A phenylalanine on a helix of the target, an AsnC-family transcriptional regulator from Pseudomonadota, sat at the centre of the site addressed by this nanobody. All structures and outcomes here were computed rather than measured, and real binding may differ.

Target sequence: MTFIVMVELERERIDQLDAFRRIVRKEVQVQQCYYVTGEADFTLICTARNMADFEALTQRLFFENANVRRFRTSVVMDRAKVGLSVSTEEE

Starting nanobody: QVQLVESGGGLVQAGDSLRLSCAASGRLSGIIVMGWFRQAPGKERERVASIQIADDATDYADSVKGRFTISRDNAKRTLYLQMNTLKPEDTAVYYCAAFKPLESIYWGQGTQVTVSS

Structure prediction before any mutation:
Amino acid sequence: MTFIVMVELERERIDQLDAFRRIVRKEVQVQQCYYVTGEADFTLICTARNMADFEALTQRLFFENANVRRFRTSVVMDRAKVGLSVSTEEE
Amino acid sequence: QVQLVESGGGLVQAGDSLRLSCAASGRLSGIIVMGWFRQAPGKERERVASIQIADDATDYADSVKGRFTISRDNAKRTLYLQMNTLKPEDTAVYYCAAFKPLESIYWGQGTQVTVSS
């Protein structure tokens, strides 16, 4: 199962952003992590075996991390297209 | 959604006890763990204690083990923190938190605890 998670931190100093990145980098179920503009600070792409496994993941990442103010989850129903390439063709 | 209101904070002497309460209201279904966090001036917020809703399993930060006890009264929808043998380093704003793993963390507004030497 794939999940998109928007995360808002309580404090956003450089050391706190780096601390969040370190936690995420160690977590194998977090496949992608983006520092984004808008209401959220980070957007994560997570995978889990089932809903219970995902619930355990959110507890490790967001409850046990005292700097998480809130998060919002979307369950991916279909991976219609996945890619990150940017064209470098001229003209 | 979930409203959390802390109470019981105040000014006390080192060695004293305090009991914090957190009244929970709103849509409480889906909460799997509740906890107490604290933030001292100029420091990061830190977890103090947590309790699992399903089986009342507890966990504590090392700095408070043996001195603090988390508990809840399901009938009153209230979370407690019994703080014994208070030290000046326990001075902080204490926050109640409720966690819904598919929704978010919910926070109270905090209650101040001040421990003078």

Residues are numbered sequentially along each chain, not by an antibody scheme. That phenylalanine, F63, was surrounded by binder V33, F37, S50, F99 and I105. In CDR3, P101 and L102 lay against the target's M51 to T58 stretch, while binder S104 and W107 hydrogen-bonded to the backbone of a target strand at F71 and R69. Each step mutated the best binder so far, called the template.

Step 1 combined I32->T in CDR1 with P101->Q and S104->V in CDR3, and was predicted to underperform the template by a wide margin. I32 had only grazed target Q59, but P101 had rested on target E55 with a backbone hydrogen bond to T58. The variant could not be placed reliably. Losing proline's rigidity or serine's hydroxyl beside target F71 may have mattered, though neither was tested alone.

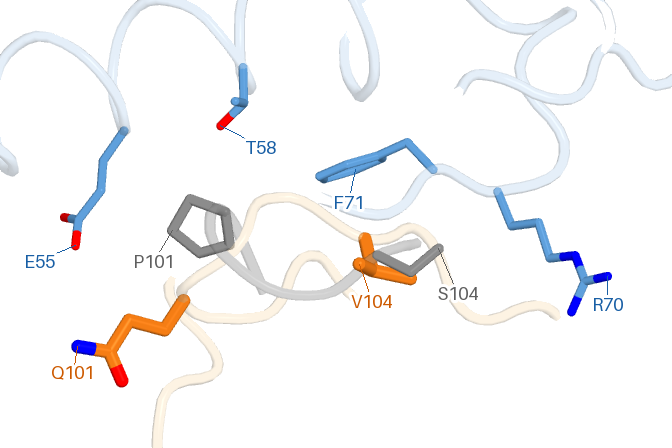
S104->V and P101->Q laid onto the earlier pose, with old side chains gray, new ones orange and target E55, T58, R70 and F71 blue. Each close-up shows one of several predicted models, with close polar atoms joined by dashes; some don't hold up in repeat predictions, and the text doesn't count them.

With F99->R made in CDR3 in step 2, binding was expected to be far poorer. The ring had packed among target T58, Q59, F63 and F71, and no dependable complex emerged with arginine. This largely nonpolar hollow probably could not compensate for burying a charge.

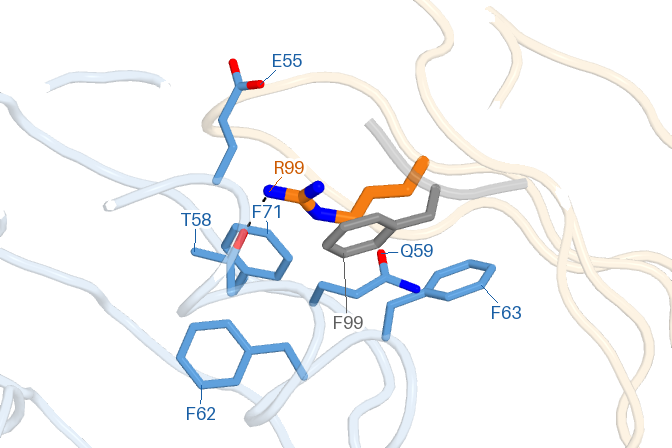
F99->R among target E55, T58, Q59, F62, F63 and F71.

Given V33->T in CDR1 in step 3, the binder was predicted to bind worse. Threonine kept valine's contact with target F63 and added a hydrogen bond to Q59. However, binder P101 lost its bond to target T58, and binder L102 its contact with target E55, so the new polar interaction apparently did not repay a disturbed CDR3.

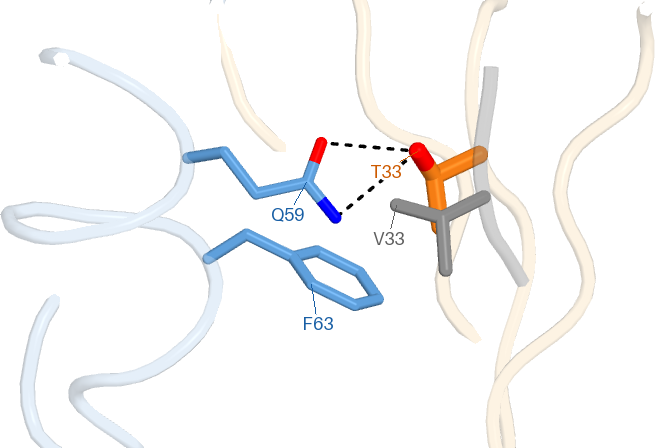
V33->T beside target Q59 and F63.

Step 4, L102->E in CDR3, fell far below the template in the prediction. Leucine had covered target M51, F54 and E55, whereas the glutamate variant had no credible placement. A carboxylate likely suited neither the two hydrophobic residues nor their acidic neighbour.

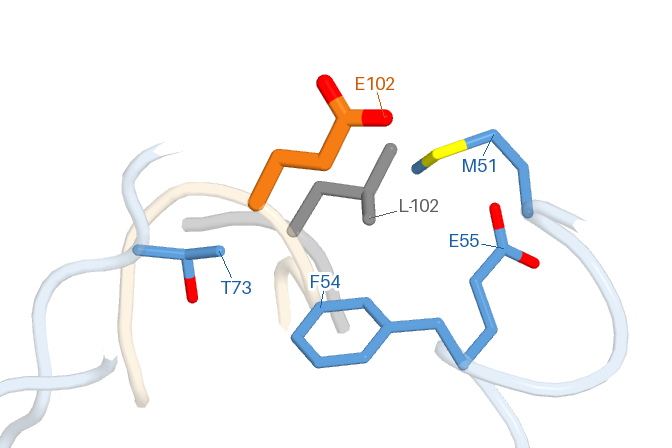
L102->E near target M51, F54, E55 and T73.

When step 5 paired G35->I in CDR1 with F99->N, modelled binding was much poorer. G35 had skimmed target F63, and F99 had filled the adjoining hollow; afterwards the binding arrangement was uncertain. Isoleucine may have crowded F63, asparagine may have been too small and polar, or both.

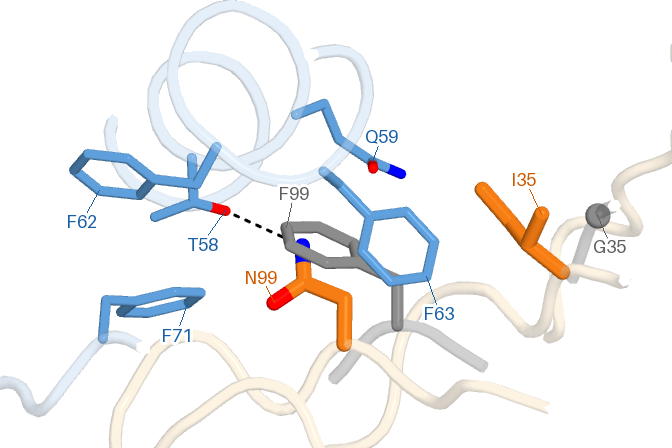
F99->N and G35->I with target T58, Q59, F62, F63 and F71.

Carrying A97->D at the base of CDR3 in step 6, the binder was expected to bind far worse. Alanine had made marginal contact with target F63, and the variant found no convincing position. Even this peripheral spot was probably too sheltered from water for a charge.

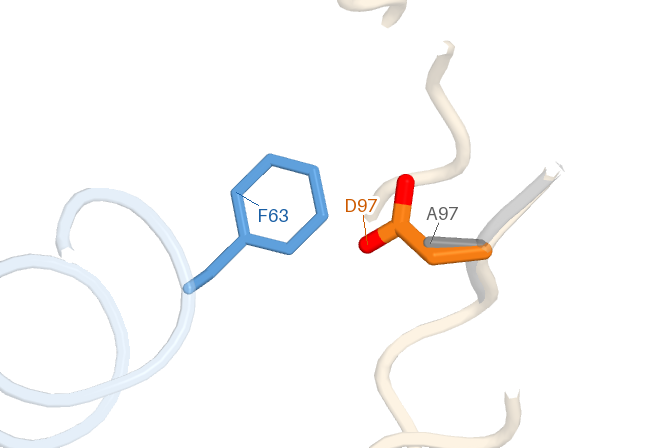
A97->D laid onto the earlier pose beside target F63.

Step 7 brought together I32->T, F99->L and L102->F, and was predicted to outperform the template greatly, so all three were carried forward. Binder L99 and F102 kept their predecessors' partners, while the faint contact at position 32 moved from target Q59 to E55. Target Q59 gained packing from binder V33 and a hydrogen bond from binder Q52. Binder P101 exchanged its bond to target T58 for packing, and binder R45 and S50 stopped packing against target E10 and F63, respectively. The smaller L99 may have let the binder settle differently on the helix, but no mutation was isolated.

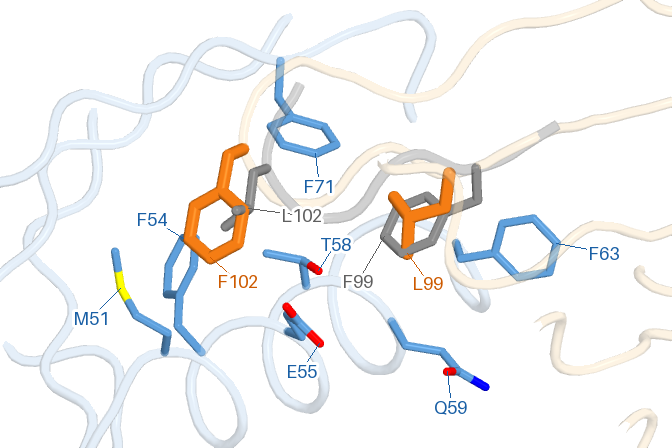
F99->L and L102->F against target M51, F54, E55, T58, Q59, F63 and F71.

With I31->V in CDR1 and the reversion F102->L in step 8, computed binding was better, and both entered the template. Position 31 had no lasting target contact before or after. L102 held target M51 and F54 but lacked the ring's contact with E55, and binder W107 stopped packing against target R69. These contacts did not explain the gain, though an aromatic residue at 102 was evidently dispensable.

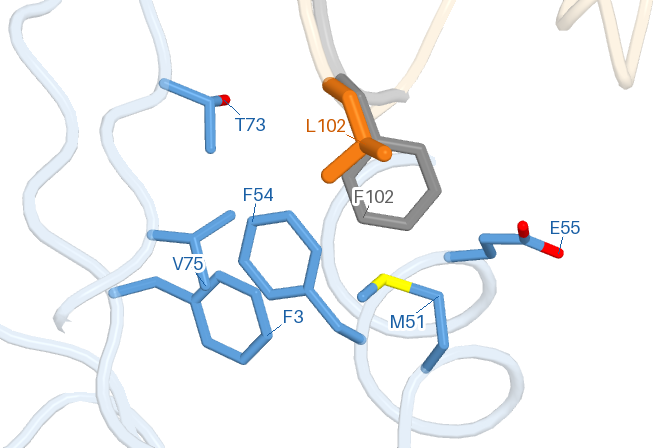
F102->L with target F3, M51, F54, E55, T73 and V75.

Given M34->L in CDR1 and A98->F in CDR3 in step 9, the binder was predicted to bind about as before, and the template stayed. Position 34 still brushed target F63, position 98 lost its slight contact there, and binder W107 regained packing on target R69. Both mutated side chains probably pointed away from the interface.

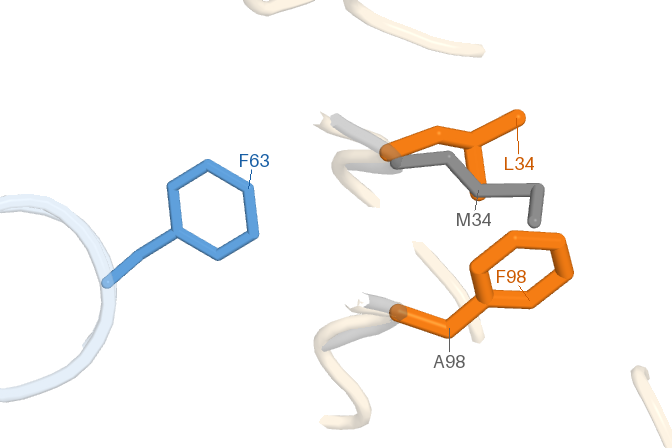
M34->L and A98->F near target F63.

Step 10, comprising T32->K, L99->W and P101->K, trailed the template badly in the prediction. By then binder T32 and P101 both leaned on target E55, and P101 also touched target T58 and made a backbone hydrogen bond to T73. No trustworthy complex resulted. Lysines might have attracted E55, but tryptophan may have overfilled leucine's hollow, or the loop may have needed its proline.

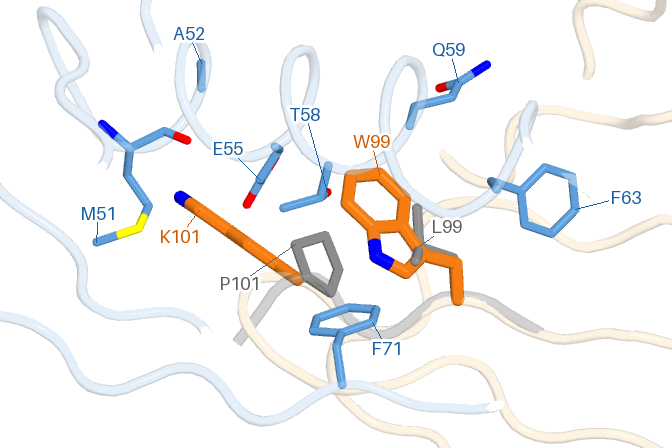
L99->W and P101->K laid onto the earlier pose, with target M51, A52, E55, T58, Q59, F63 and F71.

When step 11 introduced G35->H and, in CDR3, I105->T, binding was expected to be far poorer. I105 had lain against target F63 and F71, with G35 at the edge of F63, and the variant's placement was unresolved. Added bulk at 35 and a smaller, more polar side chain at 105 were both plausible causes.

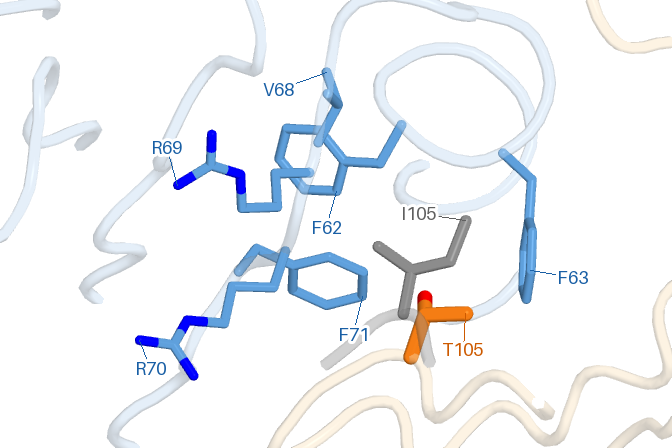
I105->T facing target F62, F63, V68, R69, R70 and F71.

With A54->K in CDR2 in step 12, the binder was modelled as binding much the same, and the mutation was not kept. Neither residue engaged the target steadily, so the added charge presumably stayed in solvent.

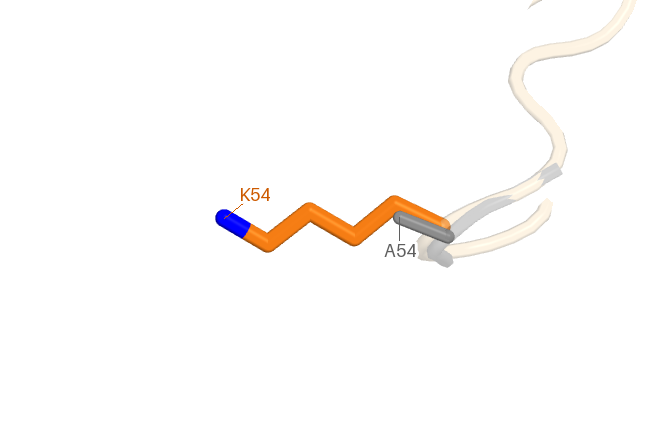
A54->K, with no target residue close enough to be drawn.

Step 13, I105->L, was predicted to outperform the template and replaced it. Leucine retained target F63 and F71 and also reached V68, while binder S50 and W107 recovered packing on target F63 and R69, respectively. Since the two side chains are isomers, the benefit likely came from shape, with the branch further from the backbone fitting this patch better.

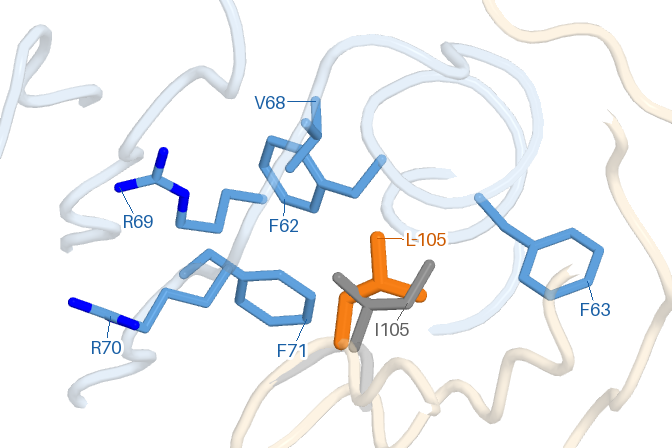
I105->L facing target F62, F63, V68, R69, R70 and F71.

With K100->S made in CDR3 in step 14, expected binding was comparable, and the template was unchanged. Both residues only skirted target F71, suggesting that this side chain contributed little despite lying between two interface positions.

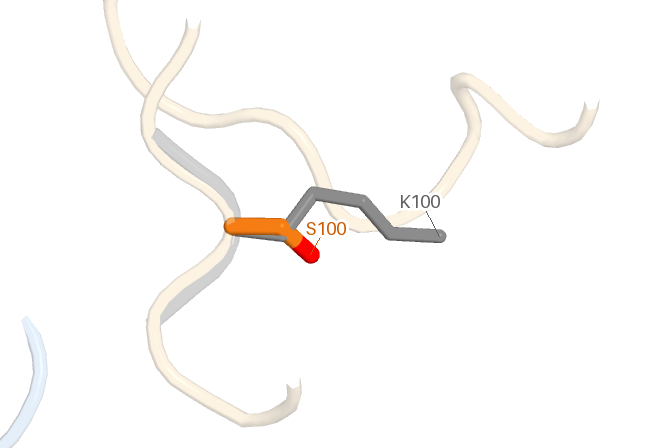
K100->S, with no target residue near enough to be shown.

Given L102->I in step 15, the binder was predicted to bind worse. Both isomers contacted target M51 and F54, so the partners alone offered no explanation. Branching next to the backbone may have suited the loop or the surface less well.

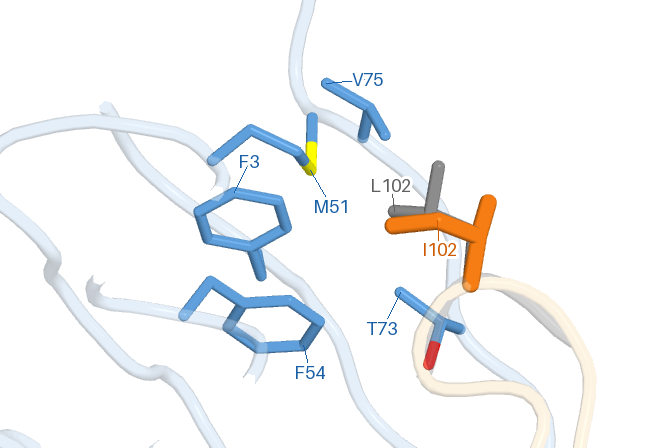
L102->I with target F3, M51, F54, T73 and V75.

Step 16 joined G35->A, L99->M and S104->Y, and its computed standing was far below the template. G35 had bordered target F63, L99 had occupied the hollow, and S104 had bonded to the backbone of target F71. The variant could not be positioned with confidence. Crowding at 35 or 104, or methionine's flexibility, could each have contributed.

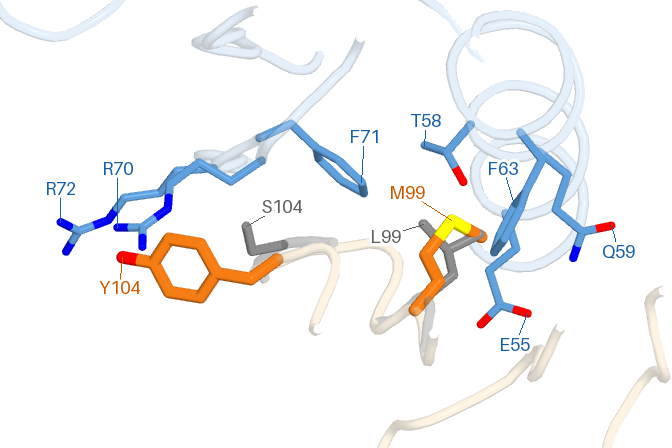
L99->M and S104->Y with target E55, T58, Q59, F63, R70, F71 and R72.

When step 17 made P101->R and L105->V, predicted binding was far poorer. R101 formed a salt bridge with target E55 but gave up proline's packing on T58 and backbone bond to T73. V105 kept target F63 and F71 and traded V68 for F62. Binder S50, L99 and W107 also lost packing on target F63, T58 and R69, respectively. The charge pair apparently could not offset this wider loosening, which either mutation might have caused.

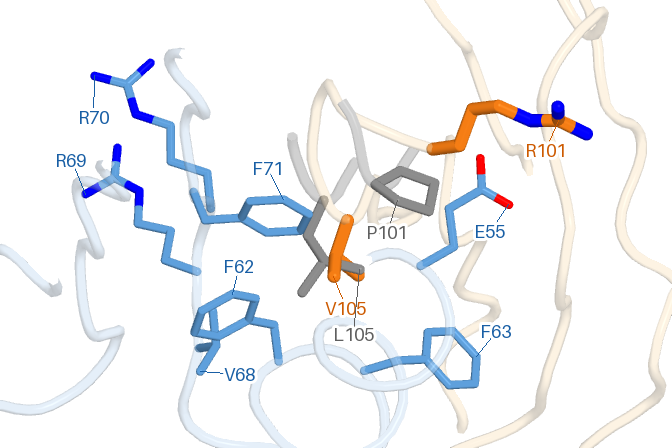
L105->V and P101->R with target E55, F62, F63, V68, R69, R70 and F71.

The best design overall came from step 13 and differed from the start by I31->V, I32->T, F99->L and I105->L. Its interface was modelled with confidence, and it was predicted to bind far better than the starting nanobody.

Final sequence: QVQLVESGGGLVQAGDSLRLSCAASGRLSGVTVMGWFRQAPGKERERVASIQIADDATDYADSVKGRFTISRDNAKRTLYLQMNTLKPEDTAVYYCAALKPLESLYWGQGTQVTVSS

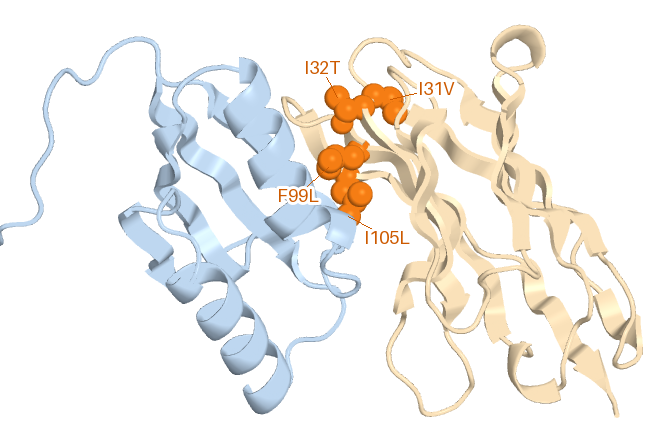
The whole final complex, with the target pale blue, the binder pale orange and the side chains that differ from the start as orange spheres.

The predictions favored a closely fitted, nonpolar surface around target F63 and F71. Three binder leucines carried much of the interface: L99 in the hollow by target T58 and Q59, L102 on target M51 and F54, and L105 reaching target V68. Leucine beat isoleucine in direct comparisons at 102 and 105, whereas its advantage at 99 was seen only alongside other mutations. Binder V33, F37 and S50 completed the enclosure of F63, with valine preferred to threonine at 33.

Around that core, the favored binder kept a small G35, a rigid P101, and hydrogen bonds from Q52 to target Q59 and from S104 and W107 to the target backbone, although 35, 101 and 104 were never mutated alone. Binder positions 34, 54, 98 and 100 tolerated the mutations tried without benefit. The predictions argued against charge at 97, 99 or 102 and, less certainly, against bulk at 35 or 104 and new polar contacts gained at the expense of existing CDR3 packing.